Q: The target is uridine phosphorylase from Bacteroides pyogenes, and the binder is a nanobody. Every pose, contact and gain or loss discussed here is a computed estimate, not a laboratory measurement.
Target sequence: MPQNYIAMKKYFPSSELIINEDGSVFHLHLKPEMLADKVILVGDPGRVALVASHFENKECEVESREFKTITGTYKGKRITVVSTGIGCDNIDIVVNELDALANIDFGTREEKENFRQLELVRIGTCGGCNPTLR
Starting nanobody, numbered sequentially along the chain: QVQLQESGGGLVQAGGSLRLSCVASGRTVSRLFMVWFRQAPGKERKFVAAIHRGRIKYAESVKGRFTISRDNAKNTVHLQMNSLKPEDTAVYYCHSYRSYYSPHYWGKGTQVTVSS

Backbone model:
């Protein structure tokens, strides 16, 4: 795509992106303002609580089945920790929803002009899969 | 590369029930967002229900009356519609995709008509 032309923003109607009535994503139940740019992925909710026990301040805590999220501050840096659950399909769910949270304006349903660069660090084991981020 | 075929529509009296089916080919339904939409004449297409990886969402207008389910062995998604009202009259569409930015597929729709 030419770098010097202004393209129309891609729009994601409800047929393309499901947003819950409370403004959160389908599986994680996160809203865009809850997500830090630095994200730690762990295997289960117990490990989320363990990682977050080191946080200086907790902004929010959300749990939906295997997906638990805590955002807070560690050594002056804003960090989100998210549990993925088990398997490649679960990892894909988390990565896809984090991508939407970072790069879609949930009020207009349009891609943002400037994509957020999420820093993902995965702690623990997950057999044979890699997170996919756009 | 996903083909969707809806069935089970028809004419029913208010208070009755219908069961819609959407058979998918090309990919397994267990990995896809499988969504029902409906469109009344002259109206926009509206969300009804979705299932993805064991998680289910309903439009408020159908909660408690409609049930979405998945039969992985038959690669089929169902919409059980109970306590039907004239307001439920619409063409019901099966819709499918892997992720929000991937290709999206639609069936041709099946007519549901609820008479009072």
């Amino acid at each position: 795509m030419p770098q010097n032309y202004i393209a129309m923003k891609k729009y994601f109607p409800s047929s393309e992106l499901i947003i819950n009535e409370d403004g959160s994503v389908f599986h994680l139940h996160l809203k865009p303002e809850m997500l830090a740019d630095k994200v730690i992925l762990v295997g289960d909710p117990g490990r989320v609580a363990l990682v977050a026990s080191h946080f200086e301040n907790k902004e929010c805590e959300v749990e939906s089945r295997e997906f638990k999220t805590i955002t807070g501050t560690y050594k002056g840096k804003r960090i989100t920790v998210v549990s993925t659950g088990i398997g490649c399909d679960n990892i894909d769910i988390v990565v896809n929803e984090l991508d939407a949270l970072a790069n879609i304006d949930f009020g207009t349903r349009e891609e943002k002009e400037n994509f957020r660069q999420l820093e993902l660090v995965r702690i623990g084991t997950c057999g044979g899969c890699n997170p996919t981020l756009r | 590369q996903v083909q969707l075929q809806e069935s089970g529509g028809g004419l029913v009296q208010a208070g009755g029930s219908l069961r819609l089916s959407c058979v998918a080919s090309g990919r397994t339904v267990s990995r896809l967002f499988m969504v029902w939409f409906r469109q009344a004449p002259g109206k926009e297409r509206k969300f009804v229900a979705a299932i993805h990886r064991g998680r289910i969402k309903y439009a408020e207008s159908v909660k408690g009356r409609f049930t979405i389910s998945r039969d992985n062995a038959k690669n089929t998604v169902h919409l059980q519609m109970n306590s039907l009202k004239p307001e439920d009259t619409a063409v019901y569409y099966c819709h499918s995709y892997r992720s929000y930015y991937s290709p999206h597929y639609w069936g041709k729709g099946t007519q549901v008509t609820v008479s009072s």
The first trial makes H52I in CDR2 with Y97R/Y100H in CDR3. What happens?

A: Predicted binding is much weaker, so the parent sequence stands. In the parent sequence, binder His52 packs on target Phe26 and Ile93 and hydrogen-bonds to His27, while binder Tyr100 sits among Phe12, Leu17, Asp99, Ala100 and Ile104, with a hydrogen bond to Asp99. Tyr97 makes only slight contact. The model finds no reliable placement for the variant, so the contacts cannot say which substitution does the harm. Losing the large aromatic ring of Tyr100 is a plausible contributor.

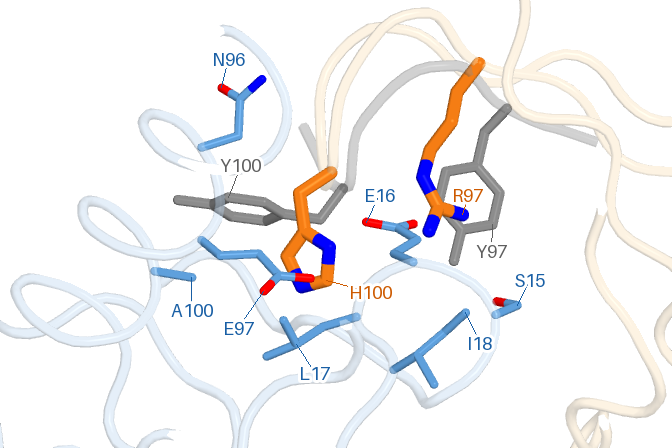
Y100H and Y97R near target residues Leu17, Asn96 and Ala100, with the old side chains gray, the new ones orange and the target blue. Only one of the repeated predictions is pictured each time, with dashes for its possible hydrogen bonds; a bond that most other predictions lack is treated as absent in the text.

Q: The next trial stays within CDR2: H52T/R55L/K57R. How does it fare?

A: It is a far poorer predicted binder, and nothing is carried forward. Before the change, binder Arg55 packs on target Phe26, His27 and Arg65 and hydrogen-bonds to His29 and Ser64, though its positive charge lies close to that of Arg65. Lys57 packs on Ile18 and Phe26 and bonds to the backbone of Ile19. Again the variant has no trustworthy pose. Leucine cannot replace arginine's polar bonds, which may be part of the cost.

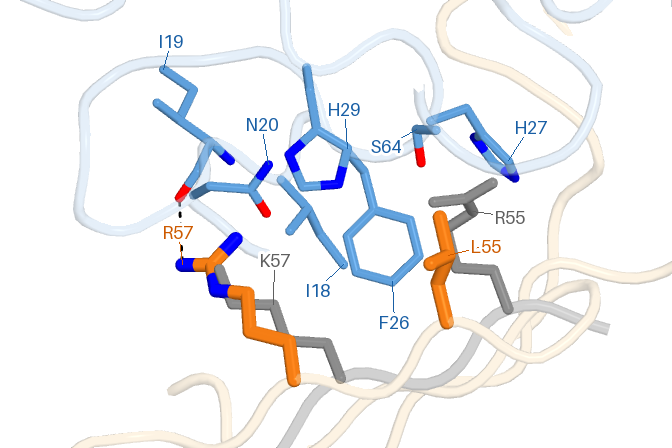
R55L and K57R beside target residues Ile19, Phe26, His27 and Ser64.

Q: What about R55F in CDR2 with H104G in CDR3?

A: Predicted affinity increases by a large margin, and both substitutions join the parent sequence. Phe55 keeps the packing on target Phe26, His27 and Arg65 and adds Phe67, while giving up the bonds to His29 and Ser64. Gly104 loses His104's bond to the Ser15 backbone and its packing on Glu16. Replacing a positive charge near Arg65 with an aromatic ring probably helps, but the trial does not separate the two substitutions.

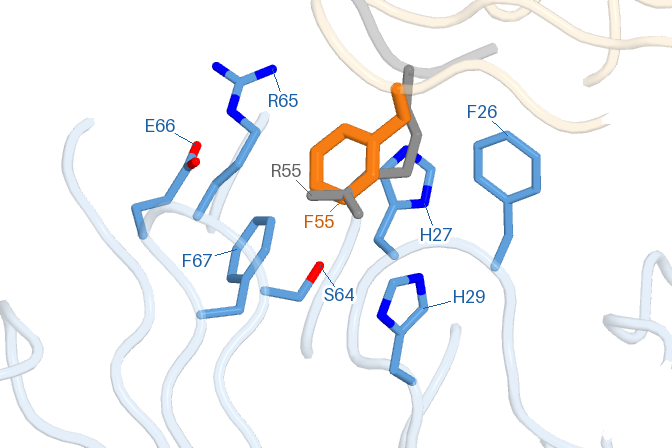
R55F alongside target residues Phe26, His27, Arg65 and Phe67.

Q: On that new parent sequence, H52Q/Y58N in CDR2 and Y97K in CDR3 are tried together. Is the result stronger or weaker?

A: Predicted binding is much weaker, and the parent sequence is kept. Gln52 still hydrogen-bonds to target His27 and packs on it, but loses Ile93. Lys97 retains tyrosine's bond to the Glu16 backbone, yet no longer packs on Glu16 and Ile18. Position 58 has no steady contact either way. The missing aromatic ring at 97 may matter, since the hydrogen bond there survives.

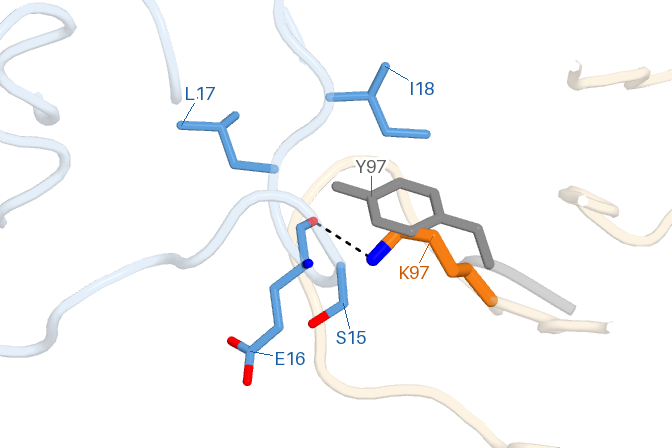
Y97K near target residues Ser15, Glu16, Leu17 and Ile18.

Q: Now Y58W in CDR2 meets Y97G/S99V in CDR3. What is the prediction?

A: This combination is expected to reduce affinity severely, so it is dropped. Gly97 leaves no steady contact where Tyr97 had held target Glu16 and Ile18. Val99 exchanges serine's contact with Asn96 for packing on Ile18, Phe26 and Glu97, plus a backbone-to-backbone hydrogen bond with Ile18. Trp58 touches nothing steadily. The new contacts evidently do not compensate; glycine's lack of a side chain is one likely reason.

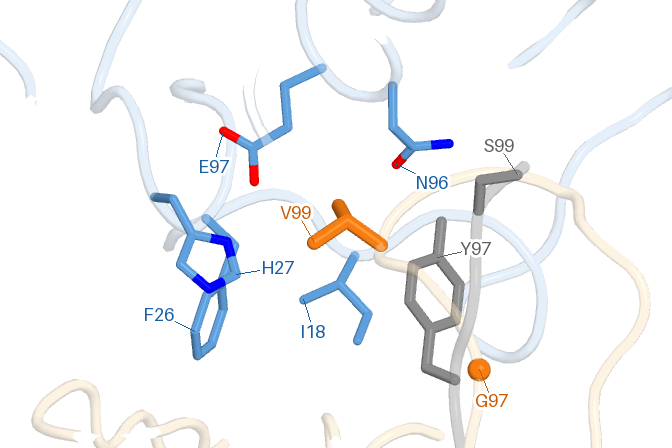
S99V and Y97G near target residues Ile18, Phe26, Asn96 and Glu97, with the old binder laid onto the new pose.

Q: Three neighbours in CDR2 change next: F55P/Y58A/A59G. What do they do?

A: Much weaker predicted binding follows, and the parent sequence stays. Phe55 had packed on target Phe26, His27, Arg65 and Phe67; Pro55 merely grazes Arg65. Binder His52 also loses its contacts with His27. Position 58 remains without steady contact, and Gly59 gives up only a faint touch on Glu21. Proline's small, non-aromatic side chain probably fills this site poorly.

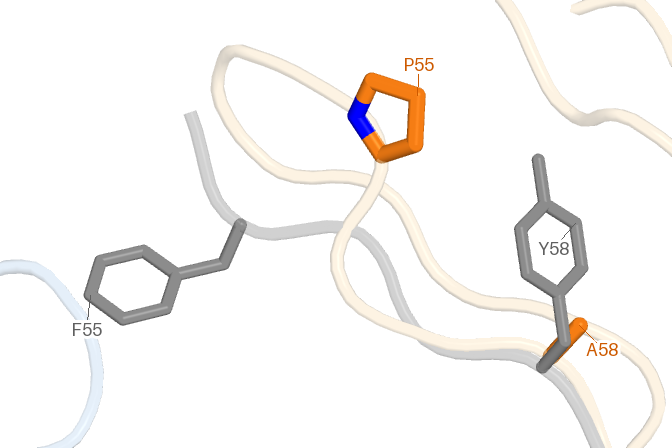
F55P and Y58A, with the old binder laid onto the new pose and no target residue close enough to be drawn.

Q: Would isoleucine serve at that position? The trial is F55I/Y58K in CDR2 with R98T in CDR3.

A: It is a much poorer predicted binder, leaving the parent sequence unchanged. There is no dependable pose, so any new contacts are unknown. Positions 58 and 98 contribute little beforehand, the latter only brushing target Asn96. Isoleucine is hydrophobic but not aromatic, which may explain part of the loss around Phe26, His27 and Phe67.

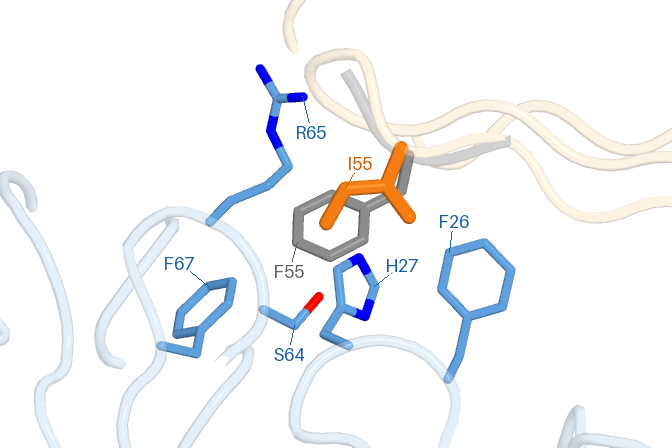
F55I near target residues Phe26, His27, Arg65 and Phe67.

Q: The next set is T28P in CDR1 with Y97F/S99Y in CDR3. Better or worse?

A: The variant is a plainly better predicted binder, and all three substitutions are carried forward. Phe97 loses tyrosine's hydrogen bond to the Glu16 backbone but packs on target Ser15, Glu16 and Ile18. Tyr99 touches Asn96 only lightly, and position 28 has no steady contact before or after. Elsewhere, His52 regains Phe26, and Arg53 packs on Ile93 and makes a backbone hydrogen bond to Arg65. Phenylalanine's less polar ring may suit position 97, though the gain belongs to the set.

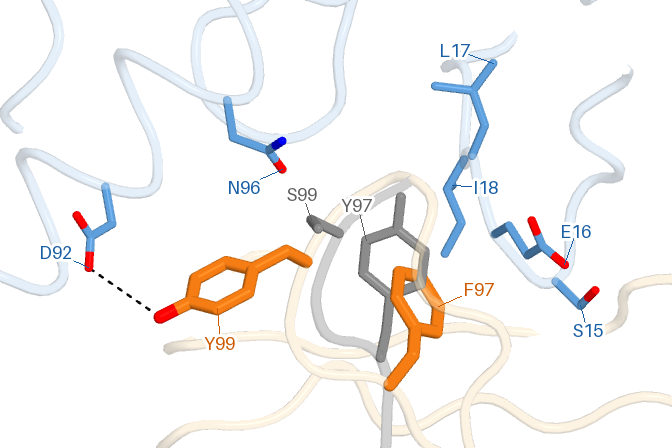
Y97F and S99Y near target residues Ser15, Glu16, Ile18 and Asn96.

Q: From this updated parent sequence, F97Y restores the earlier CDR3 residue, alongside H52T/A59R in CDR2. What follows?

A: Predicted affinity decreases sharply, so none of these is kept. Thr52 holds on to target Phe26 but loses His27 and Ile93. Tyr97 now bonds to the Ile18 backbone and packs on Ile18 and Phe26, leaving Ser15 and Glu16. Arg59 still only brushes Glu21. Binder Arg31 also loses its salt bridge with Asp89. Threonine's smaller, non-aromatic side chain is a likely part of the problem.

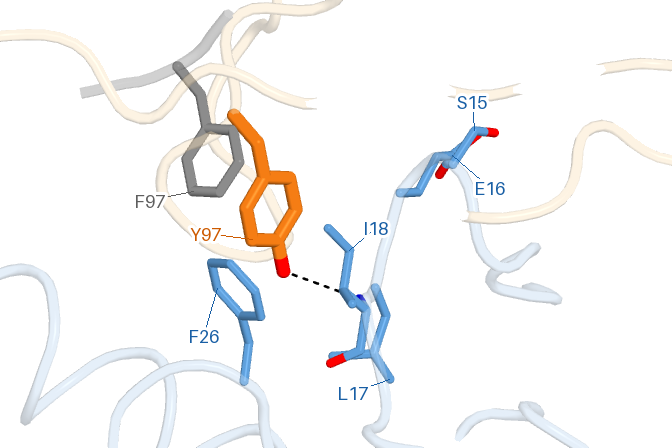
F97Y near target residues Ser15, Glu16, Ile18 and Phe26, with the old binder laid onto the new pose.

Q: Y100W and P103F both fall in CDR3. Does a larger ring at 100 pay off?

A: No; predicted binding is much weaker, and the parent sequence remains. Tyr100 packs on target Leu17, Asn96, Glu97 and Ala100 and hydrogen-bonds to the backbones of Ile18 and Phe26. Trp100 gains packing on Ile18 and Phe26 and a bond to Glu97, but loses Ala100 and those backbone bonds. Phe103 drops a slight touch on Glu16. Tryptophan's greater bulk may disturb the fit.

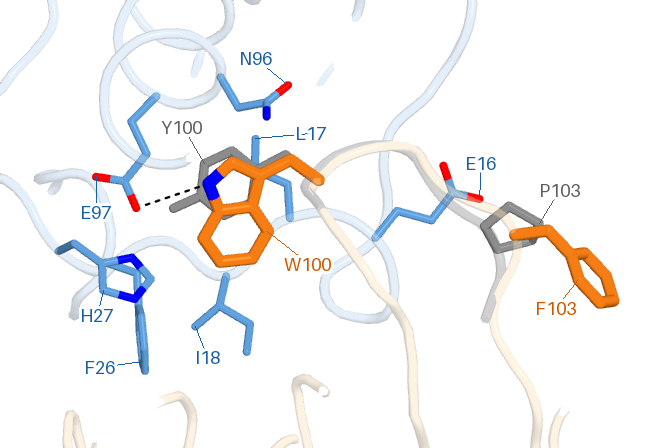
Y100W and P103F near target residues Leu17, Ile18, Phe26 and Glu97.

Q: What if F33V in CDR1 joins F97T/Y101K in CDR3?

A: The trio is expected to reduce affinity, and it is not adopted. Val33 only grazes target Ile18 and Phe26, where Phe33 had packed on both and on His27. Thr97 barely reaches Ser15. Lys101 forms a salt bridge with Asp99 and keeps Phe12, but loses Ala100 and Ile104. The added charge pairing apparently does not make up for the lost aromatic packing.

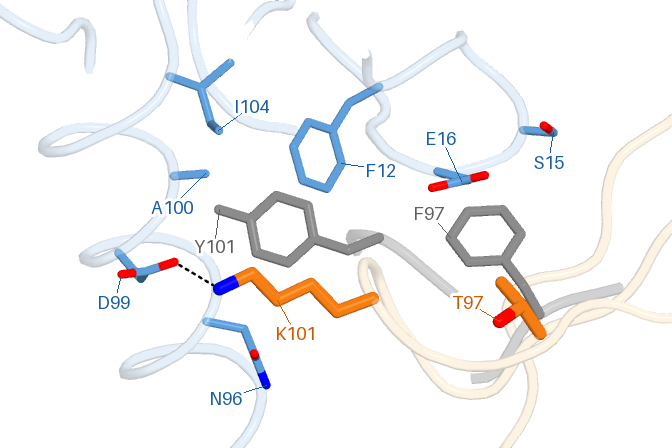
Y101K and F97T near target residues Phe12, Ser15, Asp99 and Ile104.

Q: Y101F returns to the same CDR3 position, paired here with R53G in CDR2. How does that pair do?

A: It is a poorer predicted binder, so the parent sequence is retained. Phe101 keeps its packing on target Phe12, Ala100 and Ile104 and its backbone pairing with Glu16, but cannot hydrogen-bond to Asp99 or the Ala100 backbone. Gly53 loses all steady contact, including Arg53's bond to Asn90 and packing on Ile93. Lost polar contacts at both positions probably contribute.

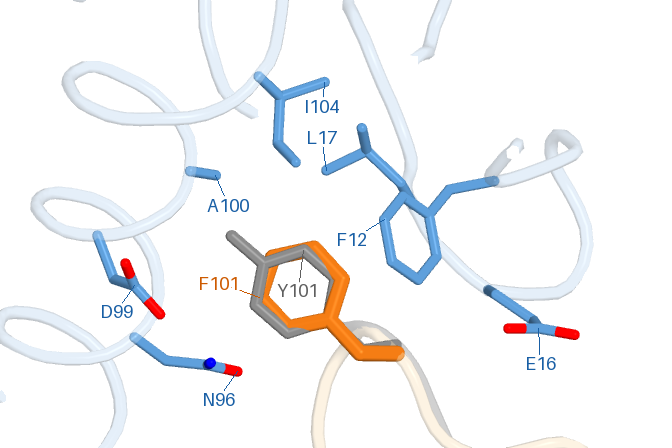
Y101F near target residues Phe12, Asp99, Ala100 and Ile104.

Q: And R31T in CDR1 with Y99F in CDR3?

A: Predicted affinity is essentially unchanged, and the parent sequence is kept. Thr31 loses the salt bridge between Arg31 and target Asp89, while Phe99, like Tyr99, only brushes Asn96. That charge pair may therefore add little, although small opposing effects could cancel.

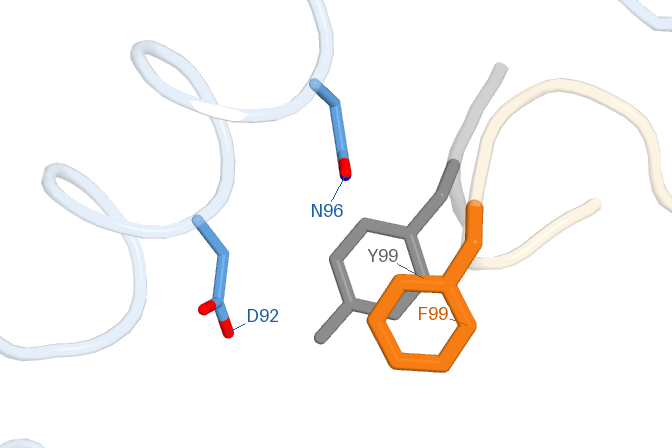
Y99F near target residues Asp92 and Asn96.

Q: H52Y/F55L alters two CDR2 contact residues. What is the effect?

A: Predicted binding is far weaker, and neither substitution is retained. The parent's His52 and Phe55 both pack on target Phe26 and His27, but the variant has no credible pose to compare. Leucine lacks phenylalanine's aromatic ring, a possible reason; the effect of Tyr52 cannot be separated.

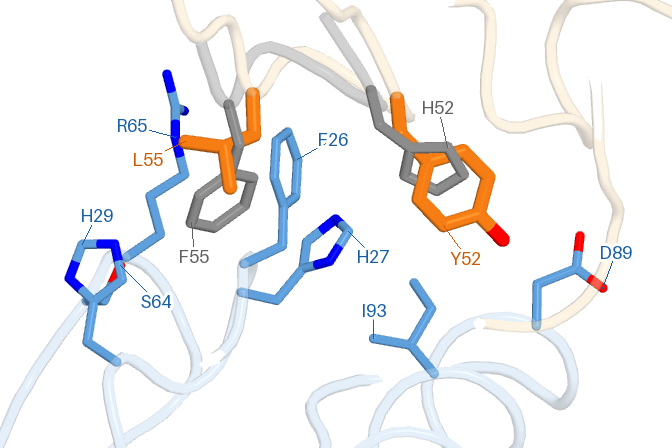
F55L and H52Y near target residues Phe26, His27, Arg65 and Ile93.

Q: Next come R53T/F55P in CDR2 and Y99S in CDR3. Stronger or weaker?

A: The prediction is a much poorer binder, so the parent sequence holds. Arg53's contacts with target Asn90 and Ile93 and Phe55's aromatic packing are both at stake, but no pose is reliable enough to show what replaces them. Losing the ring at 55 is a reasonable suspect, not an isolated cause.

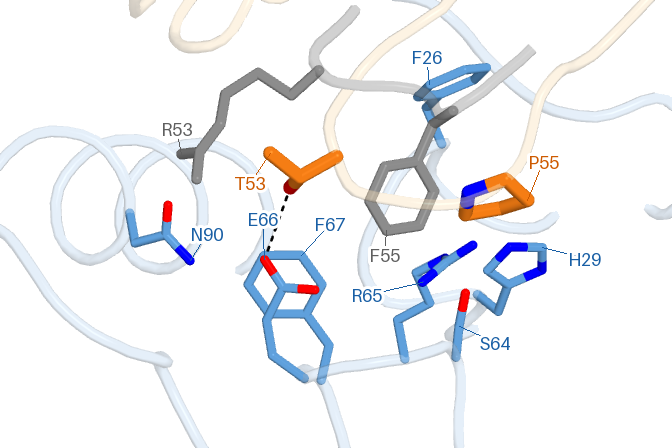
F55P and R53T near target residues Phe26, Arg65, Phe67 and Asn90.

Q: Y101V/S102H changes adjacent CDR3 residues. What does it do?

A: Predicted affinity decreases, and the parent sequence is unchanged. Val101 has no steady contact, losing Tyr101's packing on target Phe12, Ala100 and Ile104 and its bonds to Asp99 and the Ala100 backbone. His102 gains packing on Lys10 and Glu16. Valine is smaller and non-polar, so it probably cannot replace tyrosine's dual role.

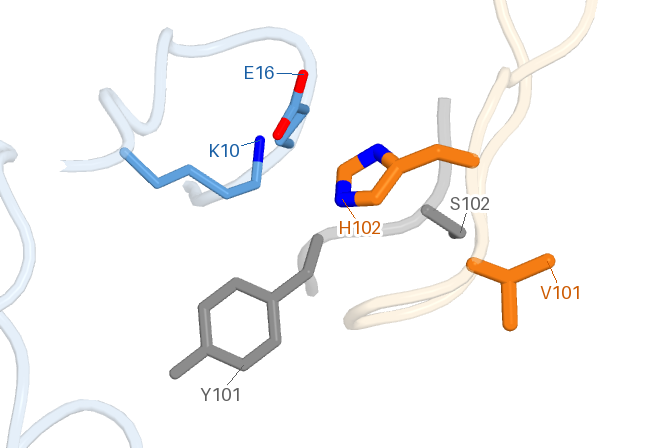
Y101V and S102H near target residues Lys10 and Glu16, with the old binder laid onto the new pose.

Q: Which design is best overall, then?

A: The best predicted binder is the starting nanobody carrying R55F/H104G and T28P/Y97F/S99Y.
Final sequence: QVQLQESGGGLVQAGGSLRLSCVASGRPVSRLFMVWFRQAPGKERKFVAAIHRGFIKYAESVKGRFTISRDNAKNTVHLQMNSLKPEDTAVYYCHSFRYYYSPGYWGKGTQVTVSS

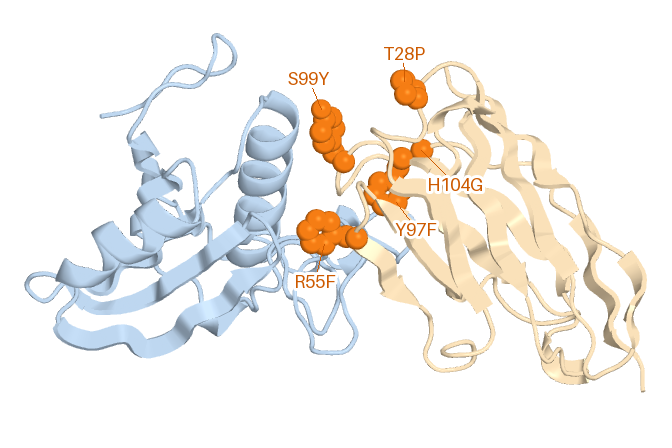
The whole final complex, with the target pale blue, the binder pale orange and the side chains that differ from the start as orange spheres.

Q: What does this target want from a binder?

A: The predictions favor an aromatic CDR2 residue at 55, against target Phe26, His27, Arg65 and Phe67: phenylalanine appears in the improved design, while leucine, isoleucine and proline appear only in variants with much weaker predicted binding. They also favor His52, which reaches Phe26, His27 and Ile93; every replacement tried there accompanies a large predicted loss, always alongside other substitutions.

In CDR3, position 97 favors phenylalanine near Ser15, Glu16 and Ile18, and is predicted to lose out with small or positively charged residues. Tyrosine seems best at 100 and 101, where ring packing and hydrogen bonds combine; at 101, a phenylalanine, lysine or valine goes with lower predicted affinity. Keeping Phe33, Arg53 and Lys57 is prudent, though their individual value is not isolated. Arg31 and the exact aromatic residue at 99 look more flexible.

What to avoid is trading these aromatic contacts for small side chains, or assuming that a new salt bridge or extra bulk will repay their loss. Since every trial combines substitutions, these remain predicted preferences rather than proven rules for single residues.